Mutations in a minibinder against a DUF1836 domain-containing protein

A glutamine, projecting from a helix and surrounded by tyrosines and leucines, marked the middle of the site studied here. The target was a DUF1836 domain-containing protein from Tissierellia bacterium, possibly a single domain of it, and the binder was a 90-residue minibinder. All structures and outcomes were computed predictions, with no experimental test behind them.

Target sequence: MTLENIKQDLATTESVAWEYLPDLDLYLDQVVTYLSREQVQGCPEAELTPSMVNNYVKEGLLPRAKGKKYNREHLVYLRMINALKQVYNVKEIKELLEHFSLDKEPSTIYTSYLATLEKALAQVETVLDEADASDLAMQLAVQSYVYKLVSLRLLEQLTSNDK

Starting binder sequence: MSPEERLQALKRKRLRAQERLRGAIAEYTVVFGGGEDDDEEPNMAGVPLEEQERILRRYERRTEIYFDAFFEWRAYSAEFRRAQAAAQQQ

The two are predicted to dock like this:
């Protein structure tokens, strides 16, 4: 895979605005079907199962369904969880989302998440001009480790300040 | 095709997709949104297996119809917005 192919994949990463999320209440199997169909090239694969969704509700990452139906707010959280689970474990995701979502409407939460994602994608594209792919792959791996470390330290500070 | 002709063609495609989506929502509401008795879940346990399977196939079919229409409408809406923005930049 060439660097140009990677840039092209990143450029085609789809950003689905709040208005384009389904505005109907969905049963759990429909939620899983929707997210499976929404997956696009360059996004984390959605290996979401009904038992995973039930576990996220039990662990407090996702609000409880109303009458066994899920709405756009649930879809927003599940999209964020699907991306974050590639980097963080369940407890870490819970802490990230609790602080990120505090006192915000679901549409604002989602719009802020998408803006953050778009900025990160744009920044990665600027570093893809490196000549050696193997050195670049290690550089990005080490940066990912450092970013994760710093993000967790910030969460620790936020949790301490909540006392 | 001129930019204006392309924009009008996309507008018509988006409108037709919107009409199909409205029909799919109506079919969805008949299957999922009929606010009958929530206690019918126990009655489903007494339903013959063959009939349960028929009910499930209808449920799956209506779900597919809705999502097909939804994703089509979303795709045409996105294409129309891009074409509209490009025309305004001229």
């Amino acid at each position: 895979m060439t660097l140009e192919n990677i840039k092209q994949d990143l450029a085609t990463t789809e950003s689905v605005a709040w208005e384009y999320l389904p505005d109907l209440d969905l049963y759990l199997d429909q939620v899983v079907t929707y997210l499976s169909r929404e997956q696009v090239q360059g996004c984390p694969e959605a290996e979401l199962t009904p038992s995973m969704v039930n576990n996220y509700v039990k662990e407090g990452l996702l609000p409880r369904a109303k009458g066994k139906k899920y709405n756009r707010e649930h879809l927003v959280y599940l999209r964020m969880i699907n991306a974050l689970k590639q980097v963080y474990n369940v407890k870490e995701i819970k802490e990230l989302l609790e602080h990120f979502s505090l006192d915000k409407e679901p549409s604002t939460i989602y719009t802020s998440y998408l803006a953050t994602l778009e900025k990160a994608l744009a920044q990665v594209e600027t570093v893809l001009d490196e000549a050696d792919a193997s050195d670049l792959a290690m550089q990005l791996a080490v940066q990912s480790y450092v970013y994760k470390l710093v993000s967790l330290r910030l969460l620790e500070q936020l949790t301490s300040n909540d006392k | 095709m001129s930019p204006e002709e392309r924009l009008q063609a996309l507008k018509r495609k988006r409108l037709r997709a919107q009409e199909r989506l409205r029909g799919a929502i109506a079919e969805y509401t008949v299957v999922f949104g009929g606010g009958e008795d929530d206690d019918e879940e126990p009655n489903m346990a007494g339903v013959p297996l063959e009939e349960q399977e028929r009910i499930l196939r209808r449920y799956e079919r209506r779900t597919e119809i809705y999502f097909d229409a939804f994703f089509e409408w979303r795709a045409y809406s996105a294409e129309f917005r891009r074409a509209q923005a490009a025309a305004q930049q001229q």

In the starting model, the binder's second helix lay across that glutamine, Q30, and the target's Y20, Y27 and Y34, while its first helix met the target loop around L24. Each variant was made from the running best and compared with it. All mutations were in the binder.

T63F/E64K was predicted to impair binding. In the second helix, binder T63 had hydrogen-bonded to target Q30 and rested against it, while binder E64 only grazed target R37. The variant could not be placed reliably on the target. Phenylalanine is bulkier than threonine and lacks its hydroxyl, and lysine would bring a positive charge near R37, so either mutation could have been responsible.

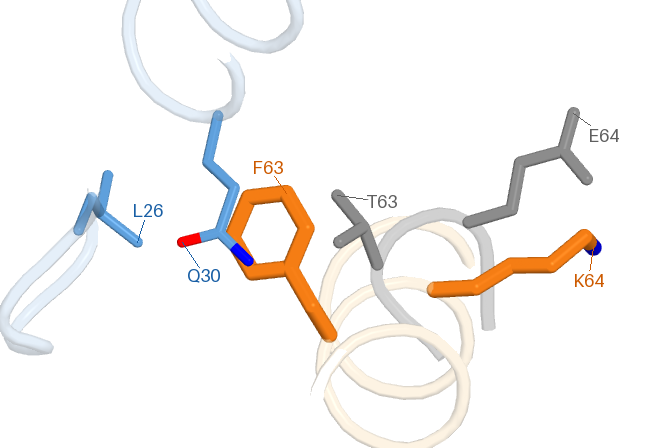
T63F/E64K is shown with target L26 and Q30, with old side chains in gray, new ones in orange and target residues in blue. Throughout, dashed lines are the polar contacts of just the one model drawn; a bond that most other predictions lack is treated as absent in the text.

E36D/F70Q ranked better. Binder position 36, in the loop, made no lasting target contact in either form. In the second helix, F70 had lain against target Y20, L21, P22 and Y34, whereas Q70 kept the contact with P22 and hydrogen-bonded to the backbone of Y20. Binder Y66 also gained contact with P22. An amide may suit this spot because it can satisfy an exposed backbone group, although F70Q was not tested alone. Both mutations were carried forward.

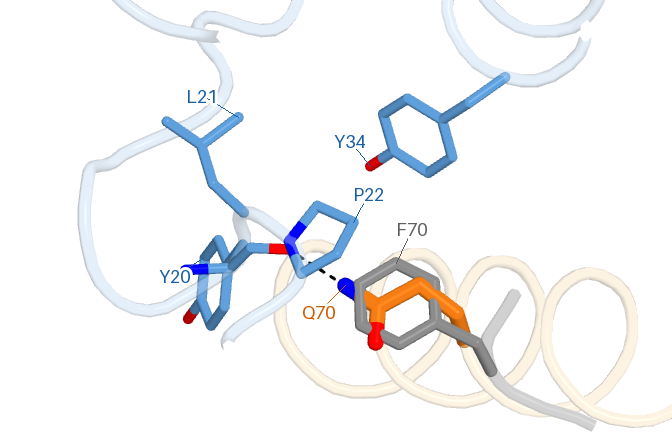
F70Q is shown with target Y20, L21, P22 and Y34.

By the model, Y66L/F71M was far less likely to bind. Binder Y66 had covered target P22 and L24, and binder F71 had lain against target Y34, R37 and E38. No dependable binding position emerged. Both replacements were still hydrophobic, which suggested that at least one of these second-helix positions needed the broad, rigid face of an aromatic ring.

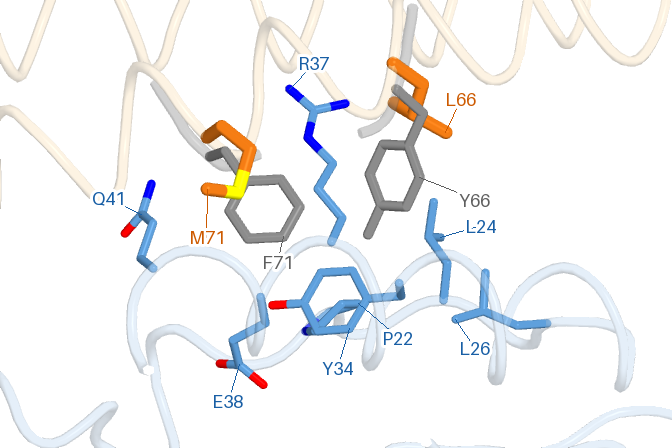
Y66L/F71M is overlaid on the earlier design's pose, with target P22, L24, L26, Y34, R37, E38 and Q41.

M44W had a strongly negative predicted effect. M44 sat in the binder's loop without a persistent target contact, yet the tryptophan variant could not be docked with confidence. The contacts offered no explanation.

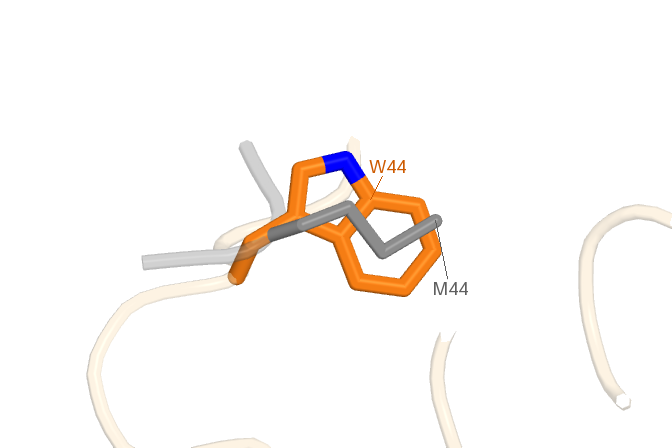
M44W is overlaid on the earlier design's pose, with no target residue near enough to draw.

R62M was predicted to boost binding greatly. Neither side chain at this second-helix position consistently touched the target, but the binder settled differently. In its first helix, I25 and Y28 left target L24, and Y28 lost its hydrogen bond to the backbone of target D25. Binder Q18 and L21 took over the contact with L24, and I25 moved onto target Y27. Exchanging a charged side chain for a nonpolar one may have altered how the binder's helices sat together, but the benefit was not explained by any direct contact. The mutation was kept in the running best.

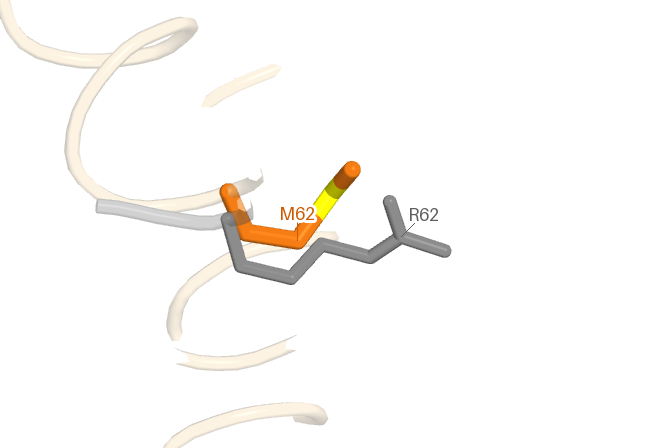
R62M is shown, with no target residue close enough to include.

L49P/F80Y left predicted binding essentially unchanged. Both positions belonged to the binder's second helix, and neither engaged the target before or after. A hydrogen bond appeared between binder Y59 and target Q30 without evident benefit, and the mutations were not kept.

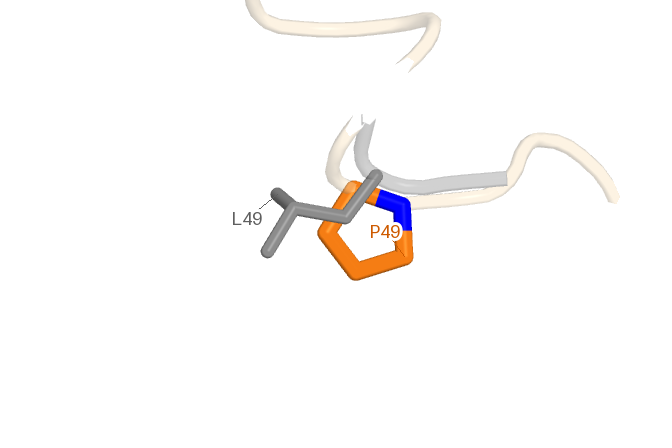
L49P is shown, with no target residue within drawing range.

L21S/F67Q ranked far worse. Binder L21 had rested on target L24, and binder F67 had occupied the patch formed by target L26, Q30, T33 and Y34. The model found no reliable arrangement for the complex. Both mutations put a polar group where a nonpolar side chain had covered the target, a plausible cause that could not be assigned to either alone.

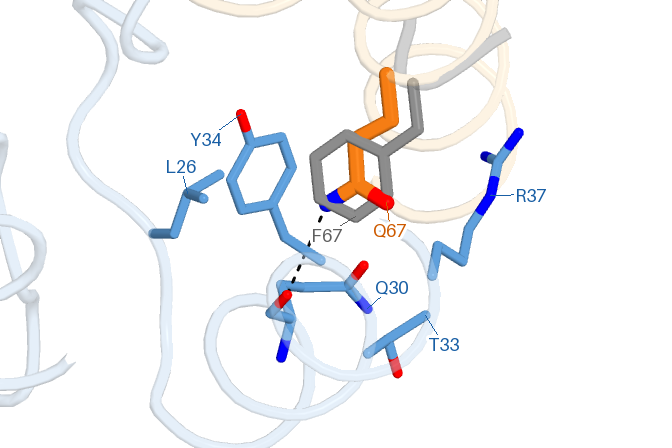
F67Q is shown with target L26, Q30, T33, Y34 and R37.

Y59N was predicted to diminish binding sharply. From the second helix, binder Y59 had lain against target Y27, D29 and Q30 and hydrogen-bonded to D29. Asparagine held none of these contacts. The binder also shifted, with Q18 and L21 leaving target L24, I25 leaving target Y27, and Y28 returning to L24 and the D25 backbone. This single mutation suggested that the tyrosine's reach, ring and hydroxyl helped to hold the arrangement adopted after R62M.

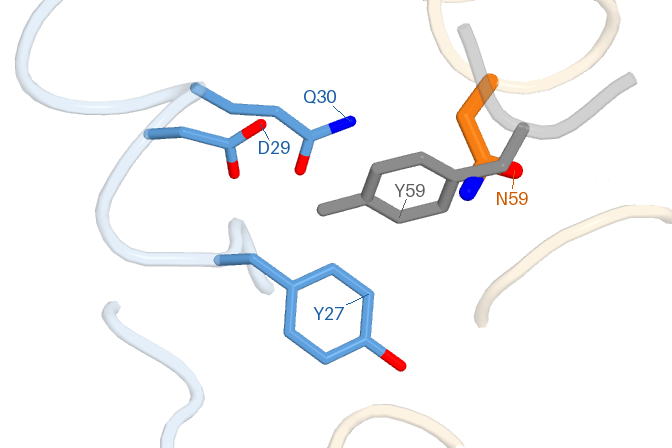
Y59N is shown with target Y27, D29 and Q30.

D38E/D68L ranked about level with the running best. In the binder's loop, D38 had made no regular contact, while the longer E38 formed a salt bridge with target R64. In the second helix, D68L removed a salt bridge to target R37, but binder E64 paired with that arginine instead. These exchanges may have offset one another, and neither mutation was retained.

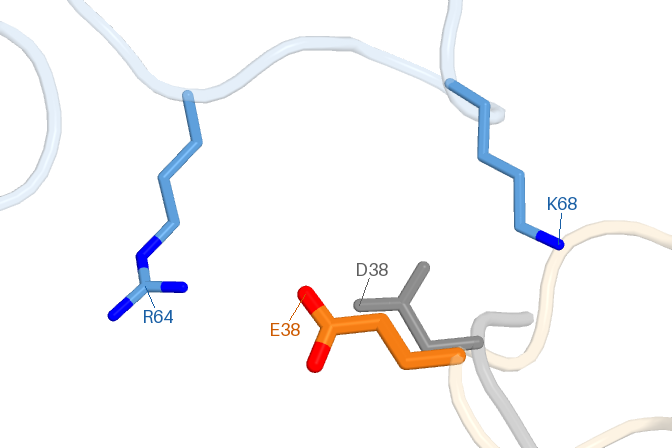
D38E is shown with target R64 and K68.

L49P alone made no appreciable difference to predicted binding. Neither leucine nor proline engaged the target. Proline often disrupts helices, but the model tolerated it at this position, as it had alongside F80Y.

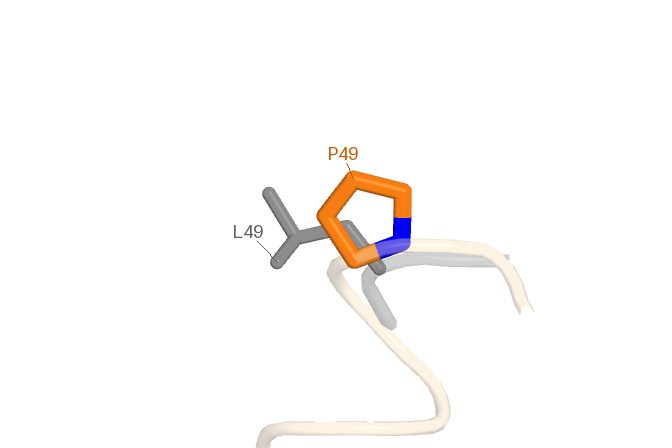
L49P is shown, with no target residue near enough to appear.

M44W, now made in the running best that carried R62M, had a neutral predicted effect. The loop position again lacked a stable target contact. The contrast with the earlier test showed that a mutation's predicted effect could depend on its background, perhaps because the newer design was more securely seated. The tryptophan was not kept.

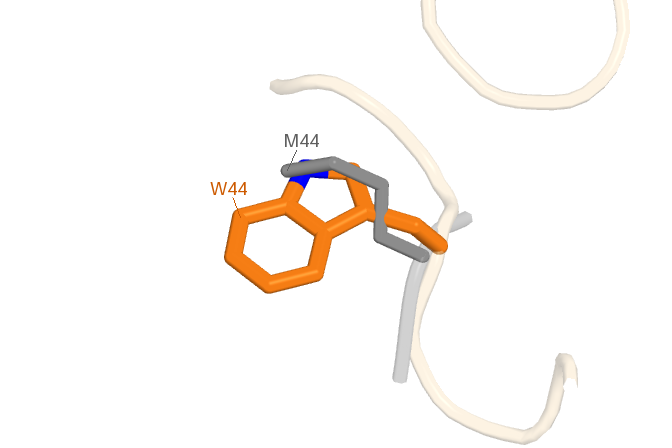
M44W is shown, with no target residue close enough to draw.

With F71I/R74N, the binder was less likely to bind, by the model. Binder F71 had contacted target Y34, R37 and E38, and isoleucine retained only R37. Binder R74 had formed salt bridges with target E14 and E38, hydrogen-bonded to Y34 and lain against V16 and Y20, although it was also close to the like charge of target R79. Asparagine, short and neutral, touched only V16. The loss probably reflected reduced ring contact, lost charge pairing or both.

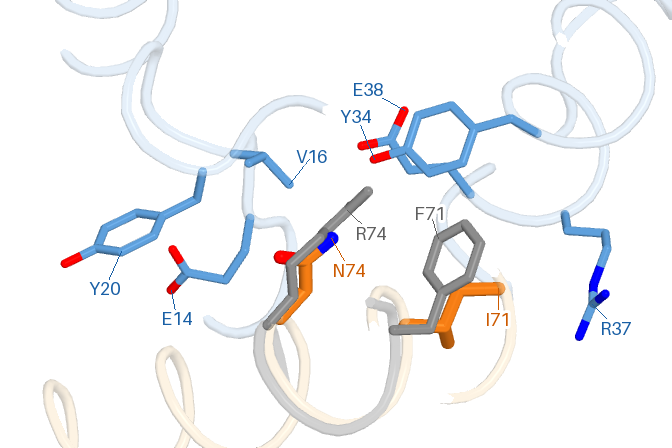
F71I/R74N is shown with target E14, V16, Y20, Y34, R37 and E38.

T29I/Y59R was predicted to impair binding severely. In the first helix, binder T29 had hydrogen-bonded to target Y27 and K69, whereas isoleucine, which has no hydroxyl, made no lasting contact. Arginine at binder position 59 might have paired with target D29, but it only brushed Y27. The first helix slid back, returning I25 and Y28 to target L24. The shift resembled that with Y59N, although T29I may have contributed.

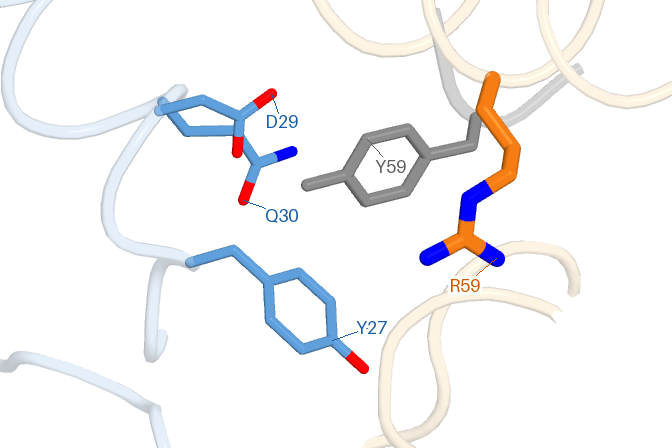
Y59R is shown with target Y27, D29 and Q30.

The predicted effect of F67Q/W73E was large and negative. Binder Q67 touched target Y34 and R37 but gave up the phenylalanine's contacts with L26, Q30 and T33. Binder E73 still met target Y20, though without the broad ring of tryptophan. Nearby, binder T63 no longer rested against target Q30, and binder Y66 left target L24. Both variants containing F67Q fared poorly, consistent with a need for a large nonpolar side chain there, but each carried a second mutation.

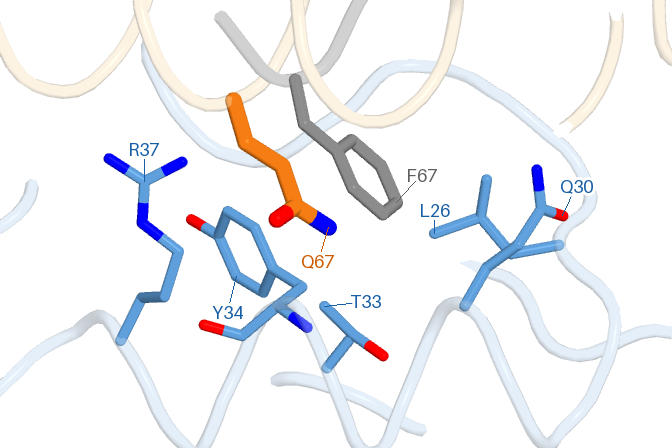
F67Q is shown with target L26, Q30, T33, Y34 and R37.

L21E/Y59H ranked much worse. Glutamate at binder position 21 lost the contact with target L24, a poor partner for a charged group. Histidine at position 59 kept only target Q30, losing Y27 and the hydrogen bond to D29. The binder shifted again, with Y28 moving from target Y27 to L24. A smaller ring seemed unable to stand in for tyrosine, though L21E confounded the comparison.

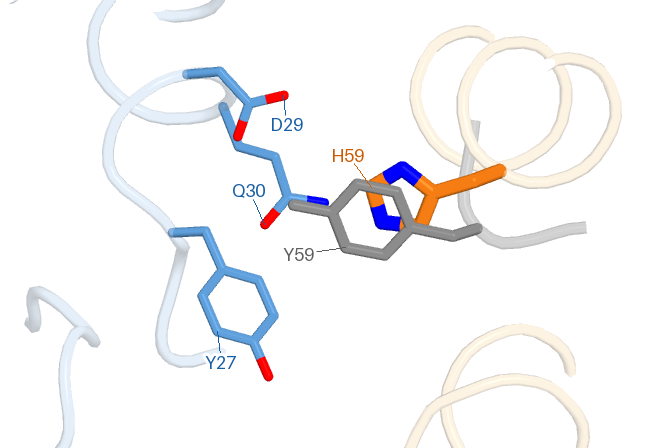
Y59H is shown with target Y27, D29 and Q30.

A87Q was predicted neither to improve nor to impair binding. Near the end of the second helix, this position made no sustained target contact in either form. Binder R82 gained a salt bridge with target E14, and binder Y59 a hydrogen bond to target Q30, without a clear advantage. The mutation was not kept.

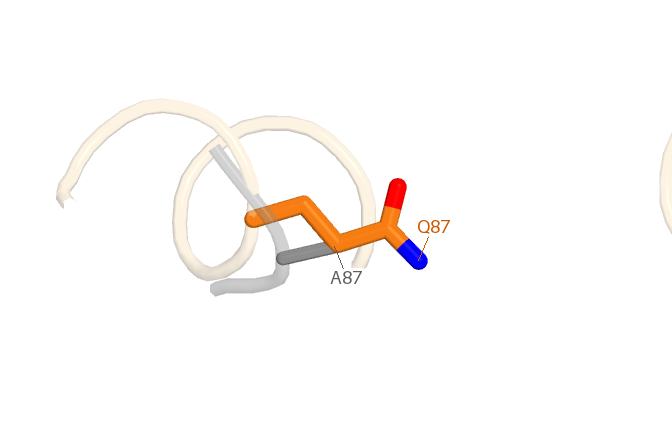
A87Q is shown, with no target residue in drawing range.

The best design overall was E36D/R62M/F70Q. It ranked far better than the starting binder, and its interface was predicted with confidence.

Final binder sequence: MSPEERLQALKRKRLRAQERLRGAIAEYTVVFGGGDDDDEEPNMAGVPLEEQERILRRYERMTEIYFDAQFEWRAYSAEFRRAQAAAQQQ

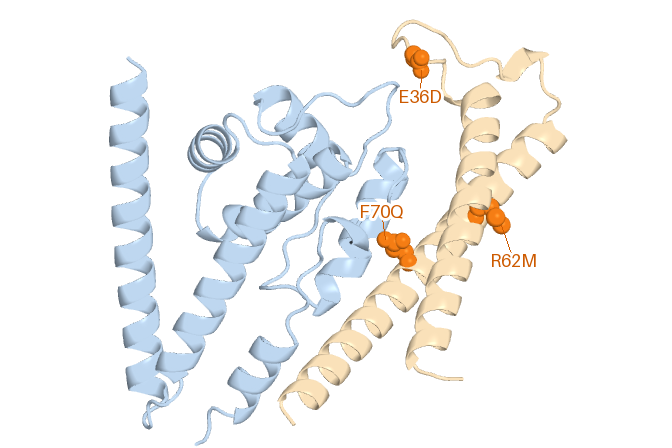
The whole final complex is shown with the target in pale blue, the binder in pale orange and the side chains that differ from the start as orange spheres.

The predictions favored a binder whose second helix presented aromatic rings and well-placed polar groups. The clearest preference was for tyrosine at position 59, against target Y27 and Q30 and hydrogen-bonded to D29. Evidence from paired mutations also favored a small hydroxyl side chain at 63 for target Q30, and rings at 66 for P22 and L24, at 67 for the L26/T33/Y34 patch, at 71 for Y34 and R37, and at 73 for Y20. With the same caveat, it favored glutamine at 70 for the target's Y20 backbone and arginine at 74 for its E14 and E38.

In the first helix, the favored design placed leucine at 21 on target L24, I25 and Y28 on target Y27, and threonine at 29 within hydrogen-bonding reach of target Y27 and K69. Methionine was strongly preferred to arginine at 62, despite making no steady contact. The predictions argued against replacing the interface rings at 59, 66, 67, 71 and 73 with smaller or more polar side chains, and gave little reason to add peripheral salt bridges or to alter positions 49, 80 and 87.